Substitutions in a minibinder against a bacterial ABM domain-containing protein

Target: MAYVLAVNWTAKEGHEAEIHEILRILGDASRQEPGVITYTTHVDPDNPREFFIYEKYHDVGGLEAHQETAHFKQYVLEKAIPLLKARVRRTFVDF

Starting binder: QNKNGPDSYEGAEAPRFFNPFQPIVLYAMKFKKGGKNLADKEKALELAREALKKYPHDTELKVLVRYTKELK

Here is the predicted structure of the unmutated complex.
Amino acid sequence: MAYVLAVNWTAKEGHEAEIHEILRILGDASRQEPGVITYTTHVDPDNPREFFIYEKYHDVGGLEAHQETAHFKQYVLEKAIPLLKARVRRTFVDF
Amino acid sequence: QNKNGPDSYEGAEAPRFFNPFQPIVLYAMKFKKGGKNLADKEKALELAREALKKYPHDTELKVLVRYTKELK
């Protein structure tokens, strides 16, 4: 079963441009992972601090491998999380 | 796995224990990028262990714990 994450990031005020760039780099790297089917990044056209990431993995093993990558540790843990006001993850499986 | 996980919305200026990832990361980065004070690394690990008690199956939190333990 494909494993799906719907993730909302809210940037701290004044950090939206940096978060946008982090997501561009993170997205480019994540799409190269063999366990990733889809990794698309979005910004709310009316709220530039609000971002949505749609992530789809071949299975939960693909998600776990993604979380172990150097680009996840660097761009999510080290760079993004300190600049985020909020981060909400929801998990689904497709059918 | 958790529906929304441990992440939640919080005010921009004051990170709190509403999202257990953020305070763990902040202390870990204070250690890594700051003065390498072992107390900061130990605080990050304490917070990580507390978060694992609430969310024992969160795979991302498990990765954060291992990342923090391995910081030099």
């Amino acid at each position: 079963m494909a494993y799906v994450l719907a993730v909302n990031w809210t940037a701290k005020e004044g950090h939206e441009a940096e978060i946008h760039e982090i997501l561009r780099i993170l997205g480019d790297a994540s799409r190269q992972e063999p366990g990733v089917i889809t990794y698309t990044t979005h910004v709310d056209p009316d709220n530039p601090r609000e971002f949505f990431i749609y992530e789809k993995y071949h299975d939960v093993g693909g998600l776990e491998a993604h979380q172990e990558t150097a680009h996840f540790k660097q761009y999510v843990l080290e760079k993004a999380i300190p600049l985020l006001k909020a981060r909400v993850r929801r998990t689904f499986v497709d059918f | 796995q958790n529906k929304n996980g441990p992440d939640s919305y919080e005010g921009a200026e004051a990170p709190r224990f509403f999202n257990p990832f953020q305070p763990i990361v902040l202390y870990a980065m204070k250690f890594k990028k700051g003065g390498k004070n072992l107390a900061d690394k130990e605080k990050a690990l304490e917070l990580a262990r507390e978060a694992l008690k609430k969310y024992p199956h969160d795979t991302e939190l498990k990765v954060l714990v291992r990342y923090t333990k391995e910081l030099k």

All structures and effects here are computed, not measured, and come from comparing predicted interfaces.

Q: If V63A were the only change to the starting binder, would predicted binding stay the same?

A: No, it would increase. Binder position 63, in helix 3, touches target Q67 with either side chain. The binder repositions, perhaps because alanine lets the helix settle more comfortably. This variant becomes the incumbent, the design on which the next round builds.

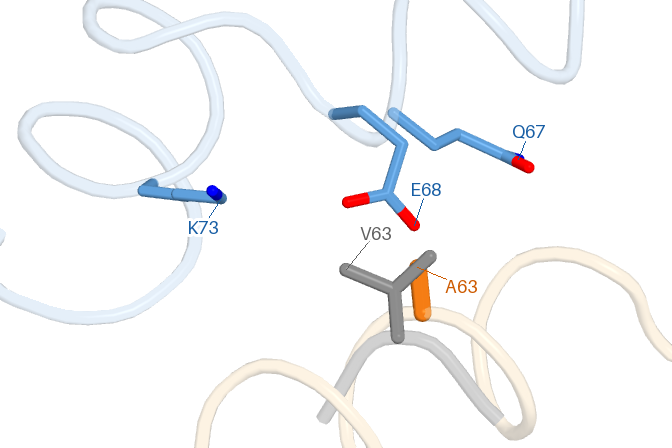
V63A near target Q67, E68 and K73, with the old side chain gray, the new orange and target residues blue. Each close-up shows one of several predicted models, with close polar atoms joined by dashes; the text counts only contacts that most of the models share.

Q: Does G11E+L26A+E60L outperform the incumbent at predicted binding?

A: No, it underperforms. Binder L60 reaches target F72 and I81 but cannot keep glutamate's salt bridges to target R87 and R89. Binder A26 loses target P82, while loop position 11 stays unengaged. Either loss could be responsible.

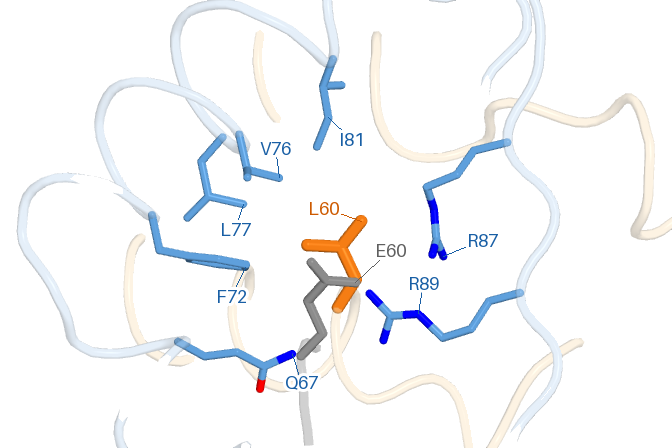
E60L with target F72, I81, R87 and R89.

Q: Is F21E tolerated without loss of predicted affinity?

A: Yes, and affinity even improves. Binder position 21, in helix 1, trades nonpolar contact with target I81 for salt bridges to target R87 and R89. An acid plausibly suits these positively charged strand residues. F21E is kept.

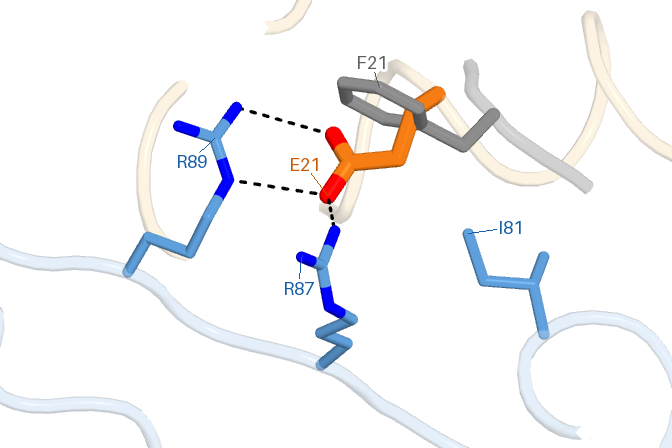
F21E with target I81, R87 and R89.

Q: If K33F were made, would predicted binding suffer?

A: Yes, severely. Binder K33 hydrogen-bonds to the backbone of target E78, whereas phenylalanine only rests against that residue. The binder moves, gaining contacts through its F18 but losing both E21 salt bridges, which may explain the drop.

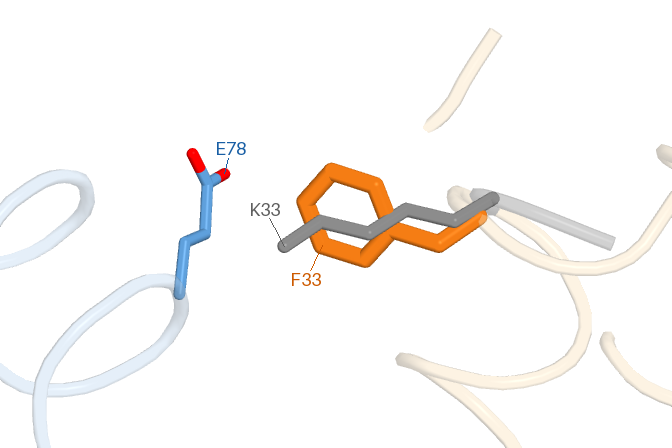
K33F with target E78.

Q: How does E10D+E21Q+T59K affect predicted affinity?

A: It falls sharply, and the binder cannot be placed reliably. In the incumbent, binder E10 grazes target K85, binder E21 pairs with the two arginines, and binder T59 hydrogen-bonds to target Q67. Removing an acid and adding a base may suit this arginine-bearing surface poorly, but no single cause is isolated.

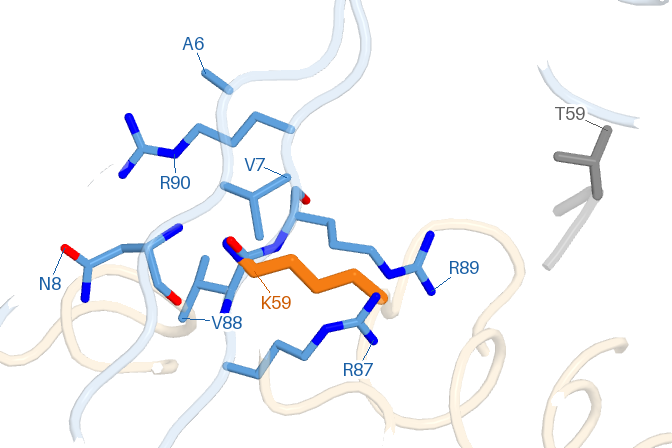
T59K laid onto the earlier design's pose, with target R87, V88, R89 and R90.

Q: If E21R were the only difference from the incumbent, would predicted binding stay the same?

A: No, it would decrease greatly. The binder's new arginine sits beside target R87 and R89, so attraction presumably gives way to repulsion.

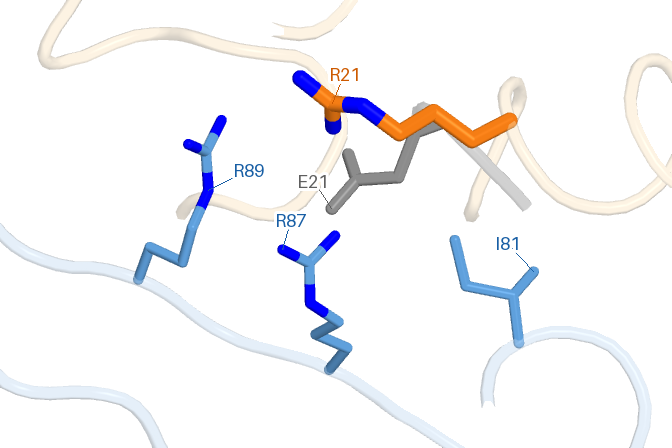
E21R with target I81, R87 and R89.

Q: Does F17L+P20A outperform the incumbent at predicted binding?

A: Yes, it does. Binder position 17 gives up target R90 and only brushes R89, while position 20 makes no lasting contact either way. As the binder resettles, its A14 meets target V88 and its F18 meets target L84 and K85. Removing proline may help helix 1, though the substitutions are not separated. Both are kept.

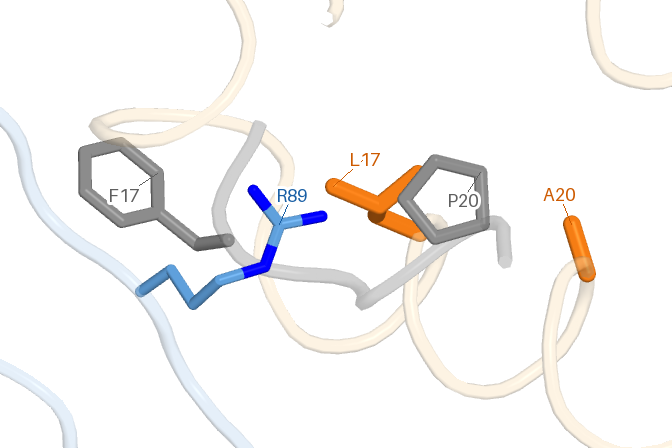
F17L+P20A near target R89, with the old binder laid onto the new pose.

Q: Is Q22K+E60F tolerated without loss of predicted affinity?

A: No, affinity is lost. Binder K22 drops a hydrogen bond to the backbone of target I81 and brings positive charge near target K12. Binder F60 covers target F72, L77 and I81 but forfeits both arginine salt bridges. New contacts from binder loop residues 7 to 9 apparently do not compensate.

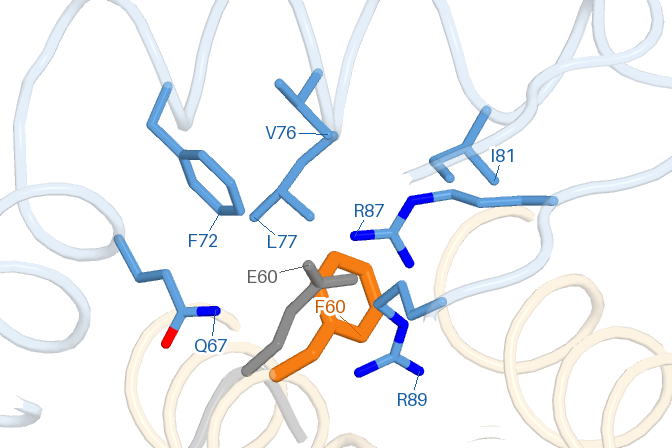
E60F with target F72, L77, I81, R87 and R89.

Q: If G11E+E21D+Y67L were made, would predicted binding suffer?

A: Yes, badly, and no dependable binding arrangement emerges. Aspartate may be too short to reproduce binder E21's salt bridges. Leucine lacks the ring and hydroxyl with which binder Y67 lies against target K73 and L77 and hydrogen-bonds to E78. Binder G11 has no regular contact to lose.

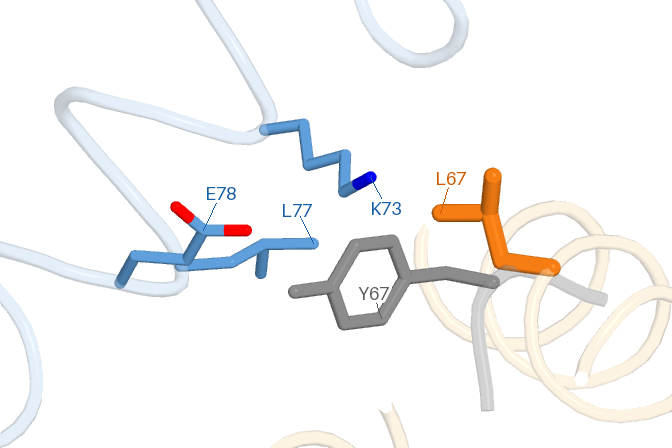
Y67L with target K73, L77 and E78.

Q: How does D7L+L26A affect predicted affinity?

A: It decreases. Binder loop position 7 engages the target with neither side chain. Shortening binder L26 removes its contact with target P82, and binder Q22 also loses target I81. L26A looks the likelier cause, although it is not tested alone.

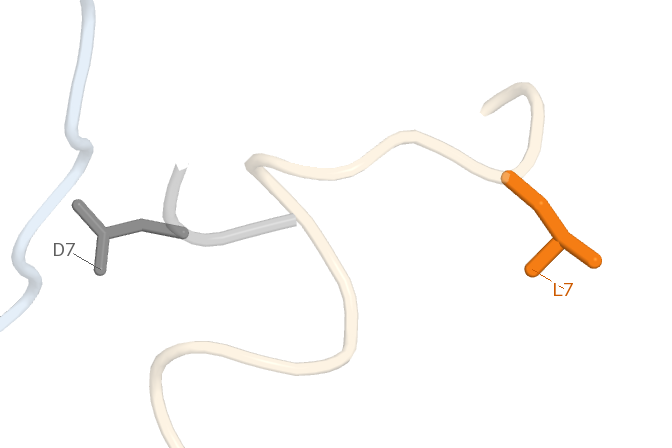
D7L, with the old binder laid onto the new pose and no target residue close enough to draw.

Q: If A14P+L17R+M29Y were the only differences from the incumbent, would predicted binding stay the same?

A: No, it would drop steeply. Binder P14 still meets target V88, but proline can strain a helix. Binder R17 puts like charge beside target R89, and binder Y29 retains little of methionine's contact with target E78. Any of these could contribute.

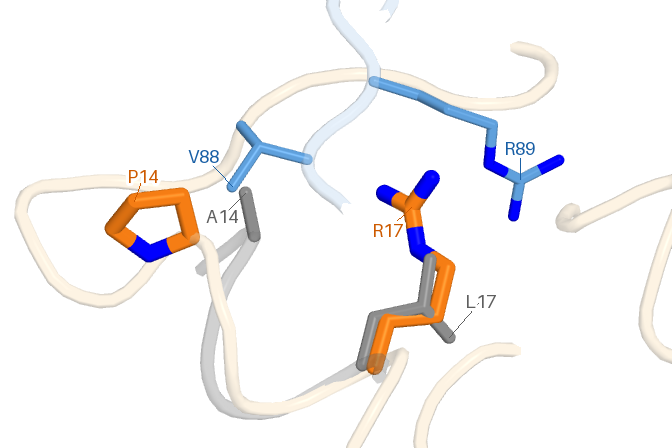
A14P+L17R with target V88 and R89.

Q: Does E21F+K33F outperform the incumbent at predicted binding?

A: Yes, it does. Binder F21 surrenders the salt bridges to nestle against target L77 and I81, while binder F33 makes fuller contact with target E78 than lysine now does. K33F fared very poorly earlier alongside E21, so its effect seems to depend on the surrounding design. Both substitutions are kept.

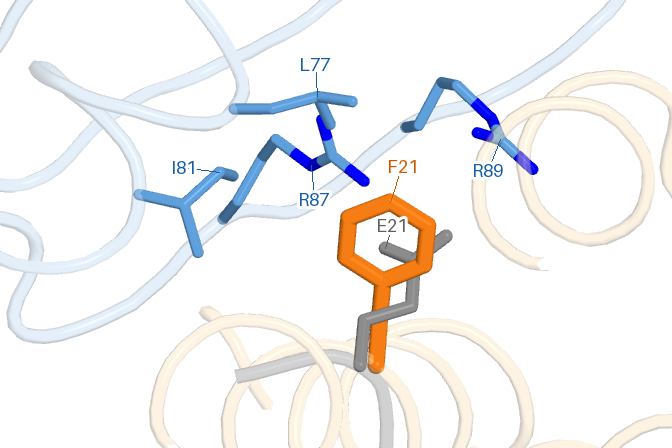
E21F with target L77, I81, R87 and R89.

Q: Is Q1E+N2V+E60L tolerated without loss of predicted affinity?

A: No, much affinity is lost. Binder position 1 remains free and binder V2 picks up target F92, but binder L60 holds only target F72. The missing salt bridges to target R87 and R89 are the likeliest explanation, as in earlier rounds replacing E60.

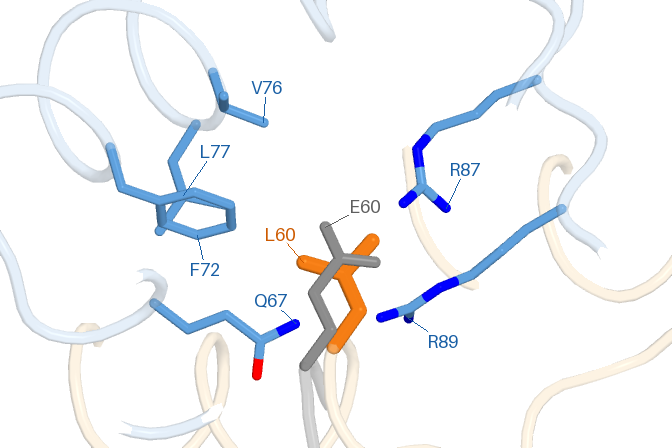
E60L with target Q67, F72, R87 and R89.

Q: If A12E were made, would predicted binding suffer?

A: No, it would hold about steady. Neither side chain at this helix 1 position of the binder engages the target consistently. The incumbent stays.

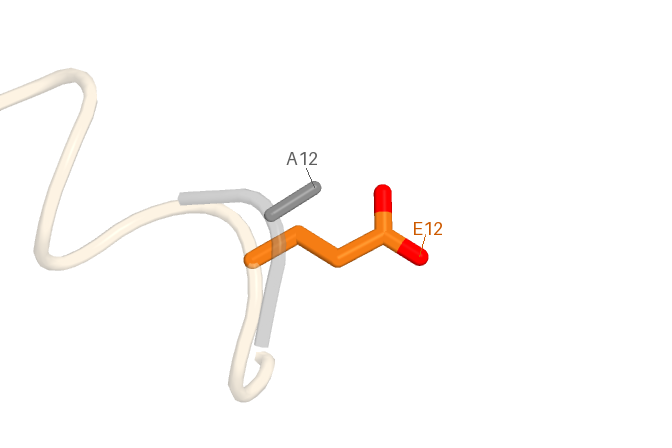
A12E, with no target residue close enough to draw.

Q: How does M29Y affect predicted affinity?

A: It decreases greatly. Both binder side chains lie against target E78, so the contacts do not explain the loss. Flexible methionine may fit where a rigid ring does not.

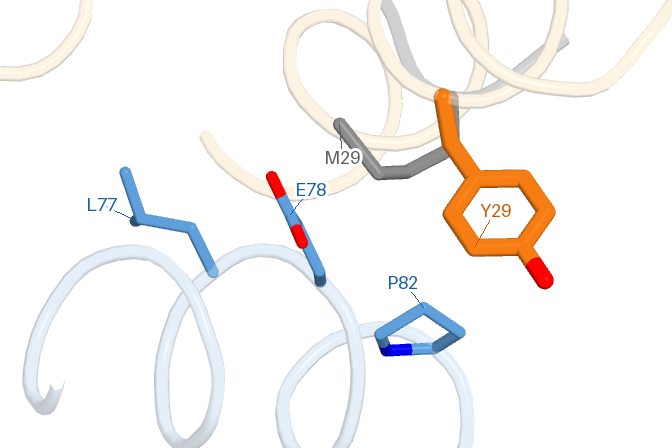
M29Y with target L77, E78 and P82.

Q: If A12E+L17F+P23S were the only differences from the incumbent, would predicted binding stay the same?

A: No, it would increase. Binder F17 skims target R87 and R89, while binder positions 12 and 23 stay unengaged. Elsewhere, binder S8 meets target R90, and binder Y9 forms a backbone-to-backbone hydrogen bond with target R89. A12E alone changed little, which points toward L17F or P23S without deciding between them. All three are kept.

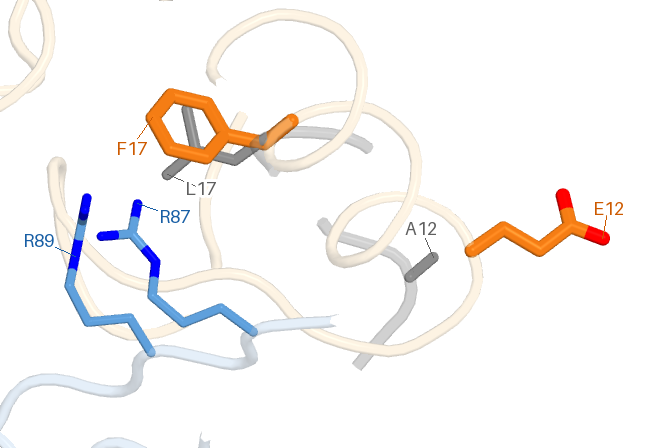
L17F+A12E with target R87 and R89.

Q: Does F21Q outperform the incumbent at predicted binding?

A: No, it underperforms. Binder Q21 hydrogen-bonds to target R87 but leaves target L77 and I81. A neutral amide seems to offer neither phenylalanine's nonpolar coverage nor glutamate's charge pairing.

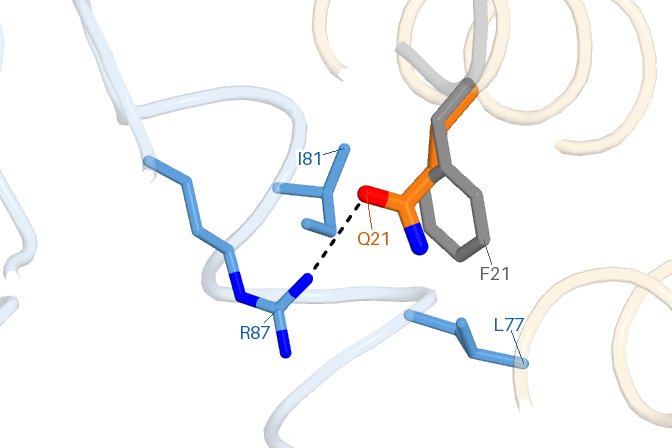
F21Q with target L77, I81 and R87.

Q: Is F21Y+R66L+Y67F tolerated without loss of predicted affinity?

A: No, affinity falls heavily. Binder Y21 preserves the contacts with target L77 and I81. However, binder L66 loses the salt bridge to target E68, and binder F67 disengages from target K73, L77 and E78. These helix 3 losses are the probable cause, though their shares are unknown.

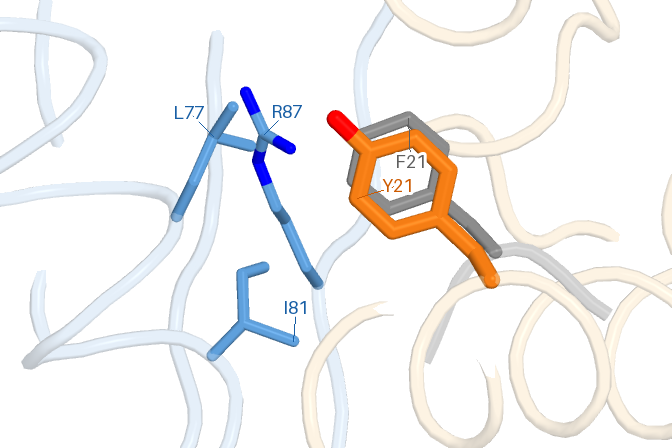
F21Y with target L77, I81 and R87.

The best design comes from round 16 and is predicted to bind far better than the start, with a confidently modelled interface. Positions 17 and 21 return to phenylalanine, leaving the net changes A12E+P20A+P23S+K33F+V63A.

Final binder: QNKNGPDSYEGEEAPRFFNAFQSIVLYAMKFKFGGKNLADKEKALELAREALKKYPHDTELKALVRYTKELK

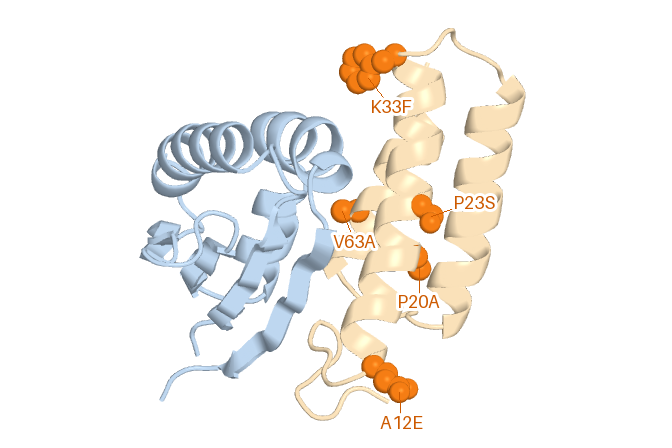
The final complex, with the target pale blue, the binder pale orange and side chains that differ from the start as orange spheres.

The predictions favor a binder that combines nonpolar coverage with matched charges. Binder F18, F21, V25, L26 and L64 together cover the target's L77, I81 and P82, and binder Q22 hydrogen-bonds to the adjoining backbone. Target R87 and R89 favor acids, notably binder E60, supported at R89 by binder D7 and D58. Binder position 21 can serve either patch, as phenylalanine or glutamate.

Around target E78, the predictions favor flexible M29, positive K32 and hydrogen-bonding Y67 on the binder, with F33 acceptable in the right context. Binder R66 pairs with target E68, small A63 suits target Q67, and binder loop residues 7 to 10 run along target R89 to T91.

The clearest things to avoid in the binder are arginine or glutamine at 21 and tyrosine at 29. Replacing E60 or Y67, or trimming L26, is also disfavored, though that evidence comes only from combined substitutions.